Biochemist: The target is menaquinone-dependent protoporphyrinogen oxidase from Marinilabiliaceae, possibly one domain of it: MKTAIIYESKHGTTANVAQAISDGINDSVTELINLAKNEKTDLTQYDLIVLGASIHAGKIGKNMKKFINKNIITLLEKPIALFICFMNDIEKELQFANAFPELLRNHAFASCYAGGEFKLEKMNFIEKIIIKRITGIRYSVSNINYDQIDQLISRISANILTNYHS

The starting minibinder is: NEELEIQLKYYDKAQKEKKKYQGYLEAQRKKKEENGPDEESEEEEDMLEDIVSMLQNLLAVLRQEIEELIKEQQ

Predicted starting complex, target first:
């Protein structure tokens, strides 16, 4: 049993969630693939695929969008779990629907609203200047939803055990 | 109460900055559409997307803090 966890992460939060999912799956060999680092893989080798995206300016990253479009047929032929990292809890369902095509969302056996982080120390110089101009103070918030992530891990593990009998 | 007024001022400033950078992003996308992509135009768009995304996240944080402060006044 081999699982791919494919994500696109600039600030590390999505990578940390992907790592937590990998660490929680015991009955499968997992590979972490960060599309932001132009990492590539052959999807045919995986029995289950997890896709993780963060929301930037209301959209998923360009590499994840290209990856989904290129591989949509293969993705629809495999067990798929989805997660997003986001800060805007009010718009999370709209952002999820915009992040992943309807066919992929309906196909997925599990979806997770993983939450997100707002950490000043991970921002570039220009972003720091803008924030300091607005607030004059430092803001760091972590709203990672560990219960949602644990539920996703459990549903992935259940899917692996079901497929083990196939 | 005084803290609430401060957070509301931050929220207003963040909204104005988001509107400004969203406008820059839309203008950059139109310019790229007209002239075709190159390395500098892709880098400019990426930078503006990062700024808008950061401002959207700041607004989410500030809204959560404002809502909490309003509940504490109950």
């Amino acid at each position: 049993m081999k699982t791919a966890i494919i994500y696109e992460s600039k600030h590390g939060t999505t990578a940390n969630v992907a790592q937590a999912i990998s660490d929680g799956i015991n009955d499968s060999v997992t590979e972490l693939i960060n599309l932001a680092k132009n990492e590539k893989t052959d999807l045919t080798q995986y029995d289950l695929i997890v896709l993780g995206a963060s929301i930037h300016a209301g959209k998923i990253g360009k590499n994840m969008k290209k990856f989904i479009n290129k591989n949509i047929i293969t993705l629809l032929e495999k067990p798929i779990a989805l997660f997003i990292c986001f800060m805007n809890d009010i718009e999370k369902e709209l952002q999820f629907a915009n992040a992943f095509p309807e066919l992929l969302r309906n196909h997925a056996f599990a979806s997770c609203y993983a939450g997100g982080e707002f950490k000043l120390e991970k921002m570039n110089f220009i972003e720091k200047i803008i924030i300091k101009r607005i607030t004059g103070i430092r803001y760091s918030v972590s709203n990672i939803n560990y219960d949602q992530i644990d539920q996703l891990i459990s549903r992935i593990s259940a899917n692996i055990l079901t497929n083990y009998h196939s | 109460n005084e803290e609430l007024e401060i957070q509301l001022k931050y929220y207003d400033k963040a909204q104005k900055e988001k509107k400004k950078y969203q406008g820059y992003l839309e203008a950059q996308r139109k310019k790229k559409e007209e002239n075709g992509p190159d390395e500098e135009s892709e880098e400019e768009e990426d930078m503006l997307e990062d700024i808008v995304s950061m401002l959207q996240n700041l607004l989410a944080v500030l809204r959560q803090e404002i809502e909490e402060l309003i509940k504490e006044q109950q």

Where do they meet?

Structural biologist: The binder's second helix lies along the target's His56, Ala57, Met87 and Phe118, with its acidic residues near target Lys62. The first helix flanks target Ile130 to Tyr139. Every structure and outcome here is computed, not measured.

Biochemist: Does Ser53Asn + Glu65Phe in the binder improve complementarity?

Structural biologist: Yes, predicted binding improves. Ser53 only rests against target His56, whereas the longer Asn53 hydrogen-bonds to it and to the Ala57 backbone, a plausible source of the gain. Phe65, like the glutamate, just grazes target Tyr139. Both mutations carry forward.

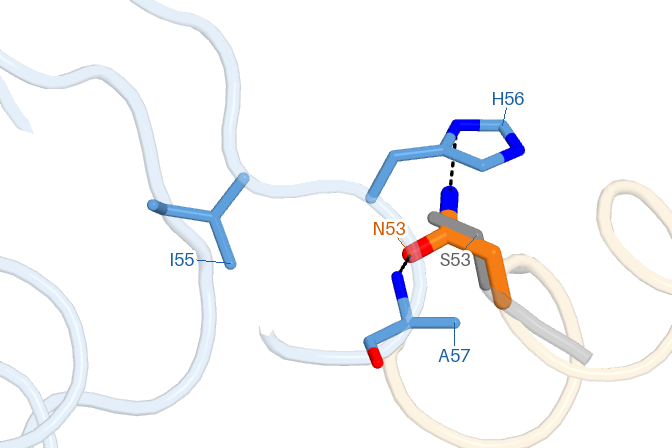
Ser53Asn beside target His56 and Ala57, with the old side chain gray, the new one orange and target residues blue. In every panel, a dashed line is a polar contact in that particular model; the text goes by what most predictions agree on, which may be fewer bonds.

Biochemist: What's the binding outcome of Gln7Asn + Leu8Gln + Lys13Arg?

Structural biologist: A predicted improvement, so all three stay. Arg13 keeps the lysine's contact with target Ile134 and adds a hydrogen bond to its backbone. That may outweigh losing Gln7's hydrogen bond to target Tyr139. Neither residue at position 8 engages the target.

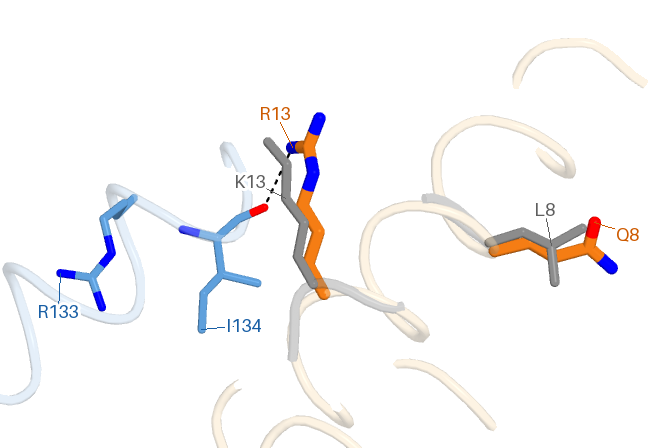
Lys13Arg and Leu8Gln, with target Arg133 and Ile134.

Biochemist: Does Arg13Glu + Asn57Phe weaken binding?

Structural biologist: Yes, sharply in the prediction, and the binder cannot be placed reliably. Glutamate cannot donate Arg13's hydrogen bond, and a phenyl ring may not fit where Asn57 meets target Met87 and Phe118.

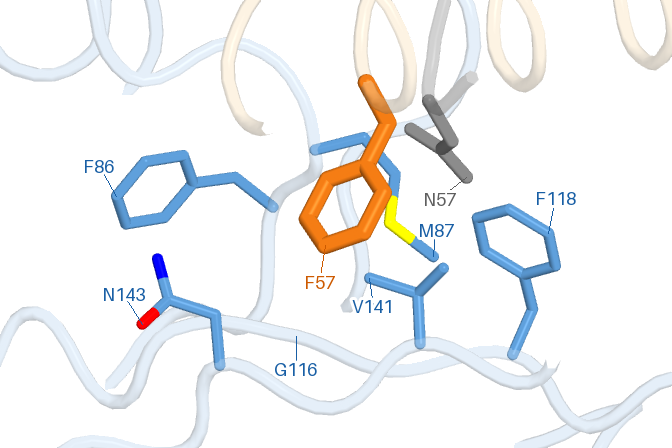
Asn57Phe among target Met87, Phe118 and Val141.

Biochemist: Is binding lower or higher after Ala14Trp + Met54Tyr + Val61Ile?

Structural biologist: Much lower, as modelled, with no trustworthy pose. Flexible Met54 nestles among target Met123, Glu127, Ile130 and Ile131, Val61 meets Phe118 and Val141, and Ala14 skims Ile134. Every replacement is bigger, so crowding is plausible.

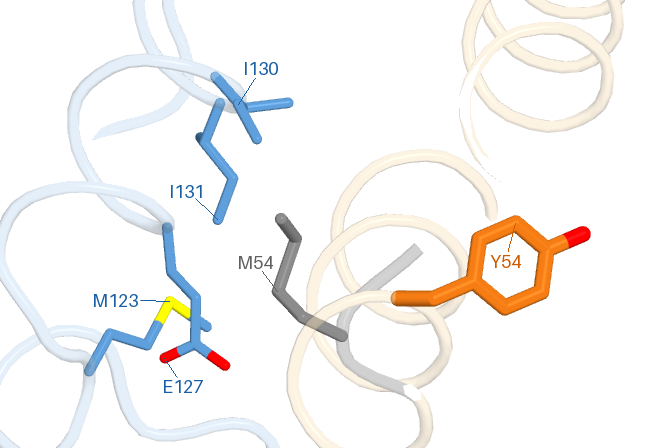
Met54Tyr laid onto the earlier design's pose, with target Met123, Glu127, Ile130 and Ile131.

Biochemist: Is Val61Ala + Arg63Phe + Phe65Tyr a stronger binder than the best design so far?

Structural biologist: No, it is predicted to be far weaker. Ala61 still reaches target Val141 but loses Phe118, and Tyr65 loosens the contact with Tyr139. Phe63 meets target Ile90 as arginine does. Nonpolar contacts gained elsewhere apparently cannot compensate.

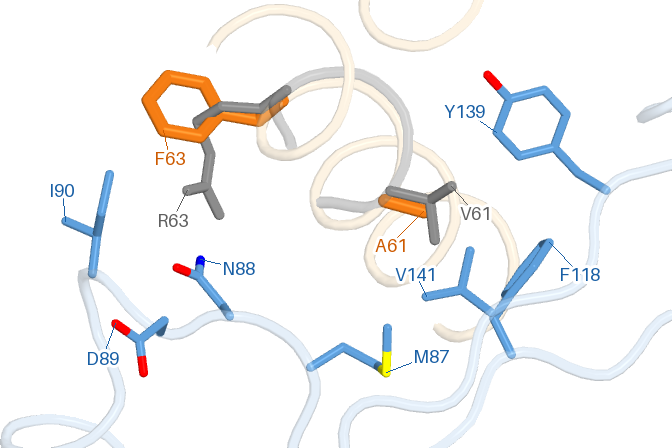
Val61Ala and Arg63Phe, with target Ile90, Phe118 and Val141.

Biochemist: How would binding shift with Asn57Tyr + Phe65Met?

Structural biologist: It is expected to weaken greatly, and the pose becomes uncertain. Met65 removes the ring next to target Tyr139. This is also another failure with an aromatic at 57, suggesting limited room by target Met87 and Phe118.

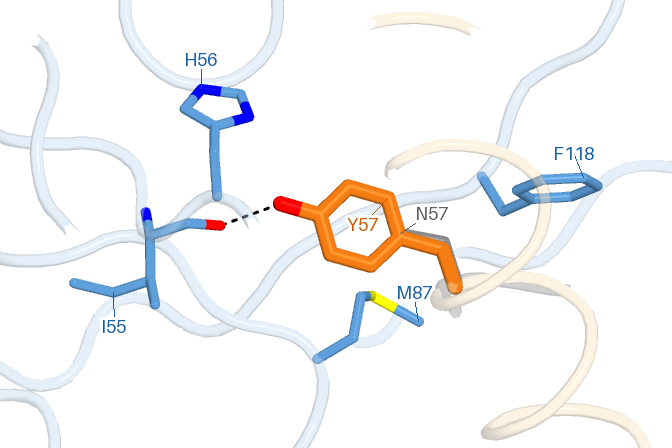
Asn57Tyr near target His56, Met87 and Phe118.

Biochemist: Does Asp46Trp + Asn53Leu give a better fit?

Structural biologist: No, computed binding is far worse, with no dependable placement. Tryptophan cannot form Asp46's salt bridge to target Lys62. Leucine is about asparagine's size but lacks the amide that hydrogen-bonds to target His56 and Ala57.

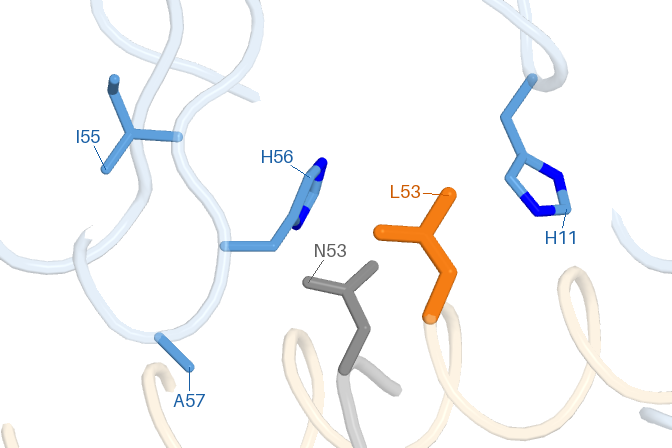
Asn53Leu beside target Ile55, His56 and Ala57.

Biochemist: What comes of Asp46Asn + Ile51Leu?

Structural biologist: A reduction in predicted binding. Neutral Asn46 lets go of target Lys62, while Leu51 extends isoleucine's contact with target Ile130 to Ile126 and Glu127. The lost charge pair may matter more than the wider contact.

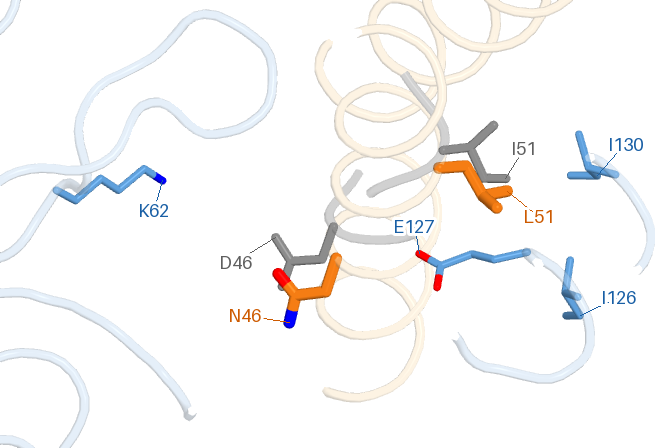
Ile51Leu and Asp46Asn, with target Lys62, Ile126, Glu127 and Ile130.

Biochemist: Does Asn53Tyr + Arg63Trp weaken binding?

Structural biologist: Yes, heavily, according to the prediction. Tyr53 lies against target Ser54, Ile55 and His56 without asparagine's hydrogen bonds, and Trp63 hardly reaches Ile90. Binder Asp50 and Gln56 also lose hold of target His56 and Ala57, suggesting the ring disturbs the fit along that loop.

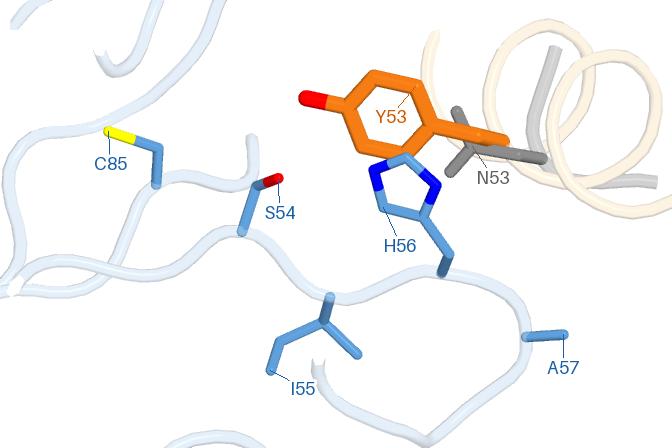
Asn53Tyr with target Ser54, Ile55, His56 and Ala57.

Biochemist: Is binding lower or higher after Leu62Met + Gln64Met?

Structural biologist: Higher, as predicted, and this becomes the best design so far. Met62 trades leucine's contact with target Ile137 for Thr135 and Tyr139, and binder Leu58 now reaches Tyr139 too. Met64 gives up a hydrogen bond to target Asn143 and makes only glancing contact, so closer packing around Tyr139 is the likelier explanation.

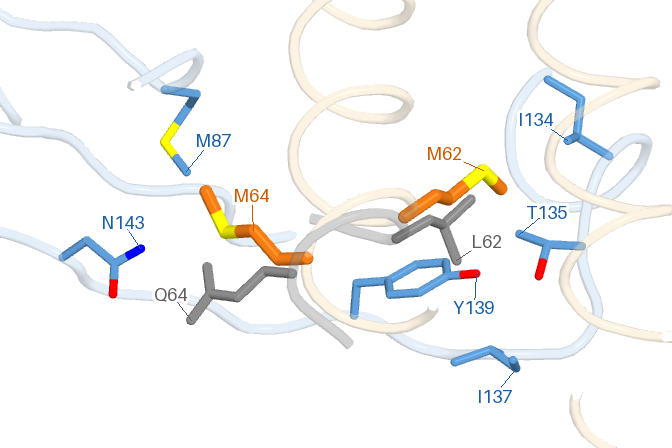
Leu62Met and Gln64Met, with target Thr135, Ile137, Tyr139 and Asn143.

Biochemist: Is Lys9Met + Lys30Gln a stronger binder than that design?

Structural biologist: No, the two are predicted to be about equivalent, so it is not adopted. Neither position holds the target before or after.

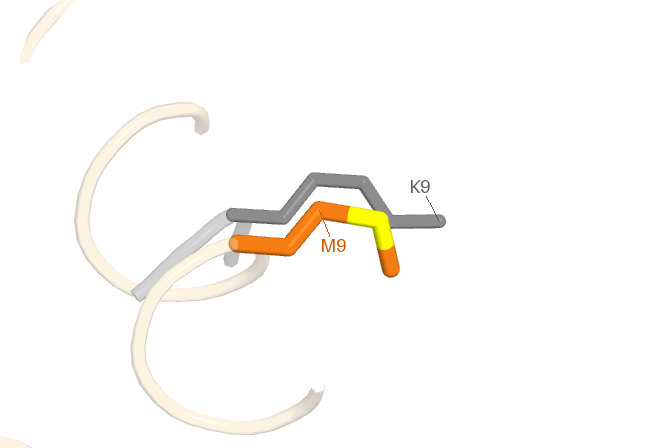
Lys9Met, with no target residue close enough to draw.

Biochemist: How would binding shift if the binder took on Tyr10Glu + Glu45Gly?

Structural biologist: It would likely weaken, going by the model. Glu10 hydrogen-bonds to target Thr135 but loses the ring's contact with Ile137. Gly45 drops a salt bridge to target Lys62, and glycine can destabilize a helix. Binder Glu42 and Asp50 lose their salt bridges as well.

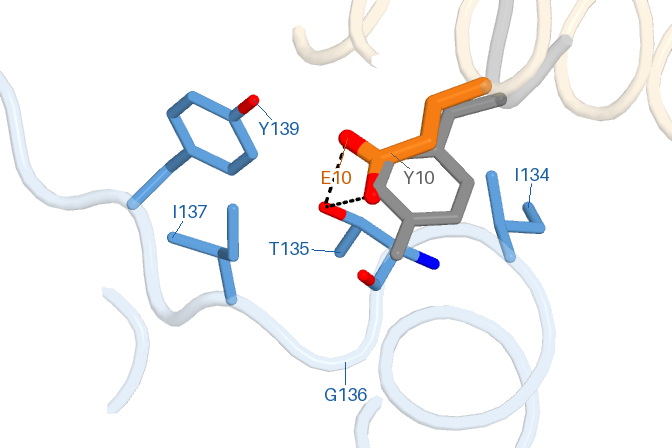
Tyr10Glu beside target Thr135 and Ile137.

Biochemist: Does Tyr10Pro + Met62Gly improve complementarity?

Structural biologist: No, predicted binding is much worse. Pro10 touches target Thr135 and Gly136 but not Ile137, while Gly62 abandons Thr135 and Tyr139. Both residues suit helices poorly, which could compound the lost packing.

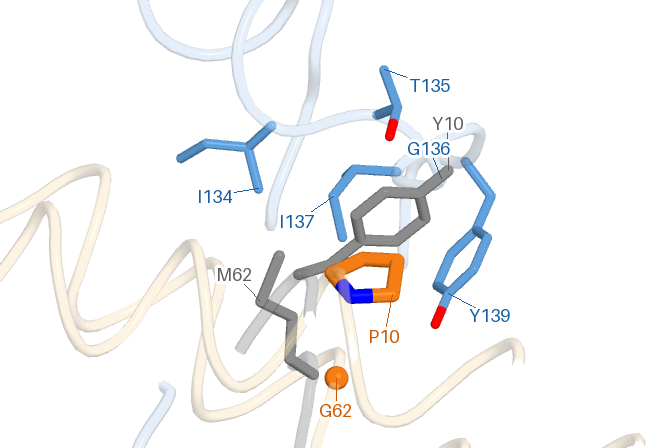
Tyr10Pro and Met62Gly, with target Thr135, Gly136, Ile137 and Tyr139.

Biochemist: What's the outcome of Ile6Arg + Arg63Asn?

Structural biologist: No meaningful shift is predicted, and neither is kept. Position 6 stays clear of the target. Asn63 loses arginine's contact with target Ile90, which therefore looks dispensable.

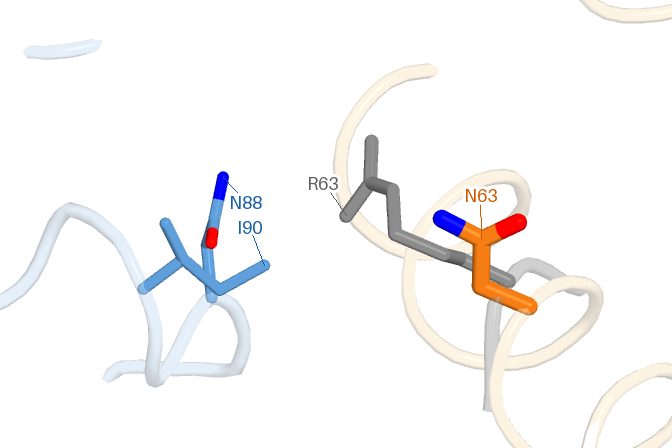
Arg63Asn near target Asn88 and Ile90.

Biochemist: Does Asn7Gln + Asn53Ser weaken binding?

Structural biologist: Yes, the computed loss is large. Both restore starting residues. Gln7 regains its hydrogen bond to target Tyr139, but Ser53 keeps only the His56 contact and loses the bond to Ala57's backbone. That fits a need for asparagine, though binder Met62 and Phe65 also lose contacts near the restored glutamine.

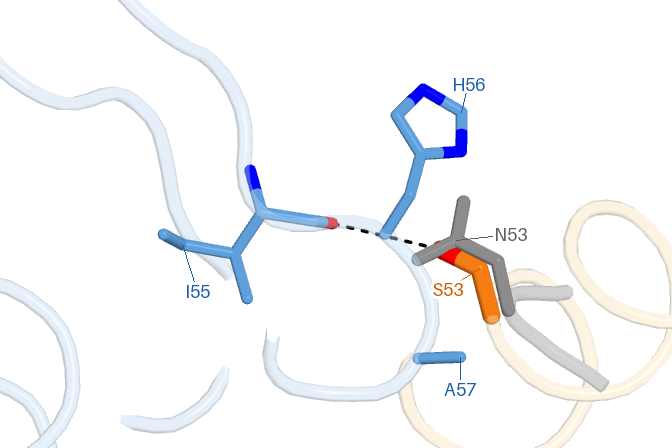
Asn53Ser beside target His56 and Ala57.

Biochemist: Is binding lower or higher after Glu45Tyr + Glu49Ser?

Structural biologist: Neither; it is modelled as essentially the same, and the pair is set aside. Tyr45 forfeits the salt bridge to target Lys62, while Ser49 hydrogen-bonds to His56, which glutamate only brushes. These may cancel, or the bridge may matter little.

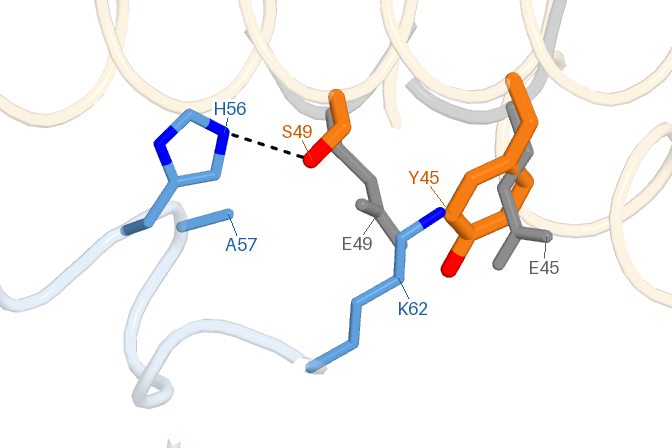
Glu49Ser and Glu45Tyr, with target His56, Ala57 and Lys62.

Biochemist: Is Glu45Gln + Val61Trp stronger than the best design so far?

Structural biologist: No, far weaker in the prediction. Trp61 keeps target Val141 but swaps Phe118 and Tyr139 for Met87. Gln45 loses the bridge to target Lys62, as does binder Glu42. Since the previous variant tolerates losing Glu45, the bulky tryptophan is the stronger suspect.

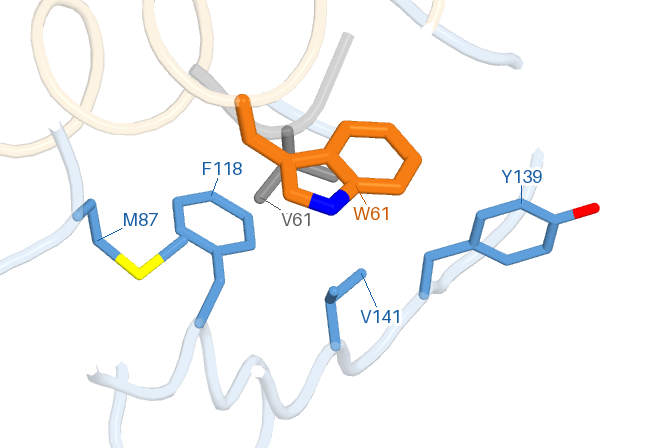
Val61Trp among target Met87, Phe118, Tyr139 and Val141.

Biochemist: How would binding shift with Val52Ala + Ala60Asn?

Structural biologist: It is predicted to fall steeply. Ala52 no longer reaches target Ala57, and Asn60 only skims Met87 and Asn88, where alanine sits snugly. Binder Asp50 also loses its hydrogen bond to target His56, so the helix may be seated less well.

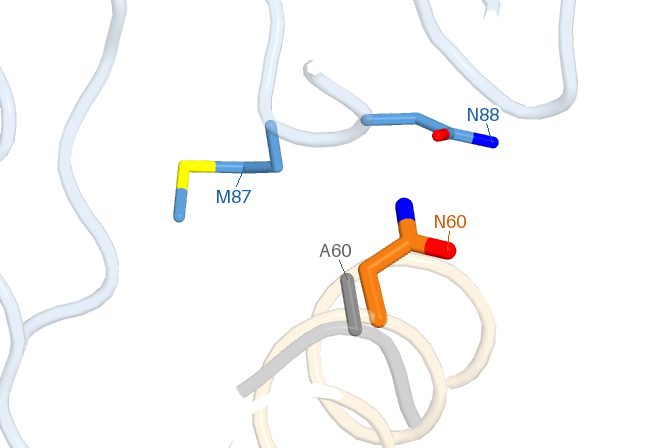
Ala60Asn beside target Met87 and Asn88.

Biochemist: Which design is best overall?

Structural biologist: The one carrying Gln7Asn + Leu8Gln + Lys13Arg + Ser53Asn + Leu62Met + Gln64Met + Glu65Phe. It has a confidently modelled interface and far better predicted binding than the start: NEELEINQKYYDRAQKEKKKYQGYLEAQRKKKEENGPDEESEEEEDMLEDIVNMLQNLLAVMRMFIEELIKEQQ

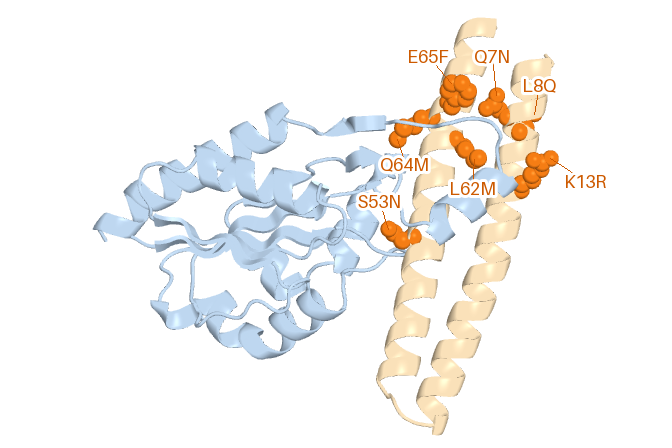
The final complex, with the target pale blue, the binder pale orange and side chains that differ from the start as orange spheres.

Biochemist: So what does this target want from a binder?

Structural biologist: The predictions favor a closely fitted second helix, though mutations come in groups, so individual roles are inferred. Binder Met54, Leu58, Val61, Met62 and Phe65 cover the target's nonpolar surface around Phe118, Ile130, Ile134 and Tyr139, helped by Tyr10 against Ile137. Compact Asn57 and Ala60 suit target Met87, and Val52 suits Ala57.

They also favor hydrogen-bond donors facing the target backbone, Asn53 for Ala57 and Arg13 for Ile134, and an acidic Asp46 opposite target Lys62. Binder positions 6, 9 and 30 look tolerant, and Arg63 can give way to asparagine. Avoid aromatic rings at 53, 54, 57 and 61, shrinking 52, 61 or 62, and proline or glycine within the contacting helices.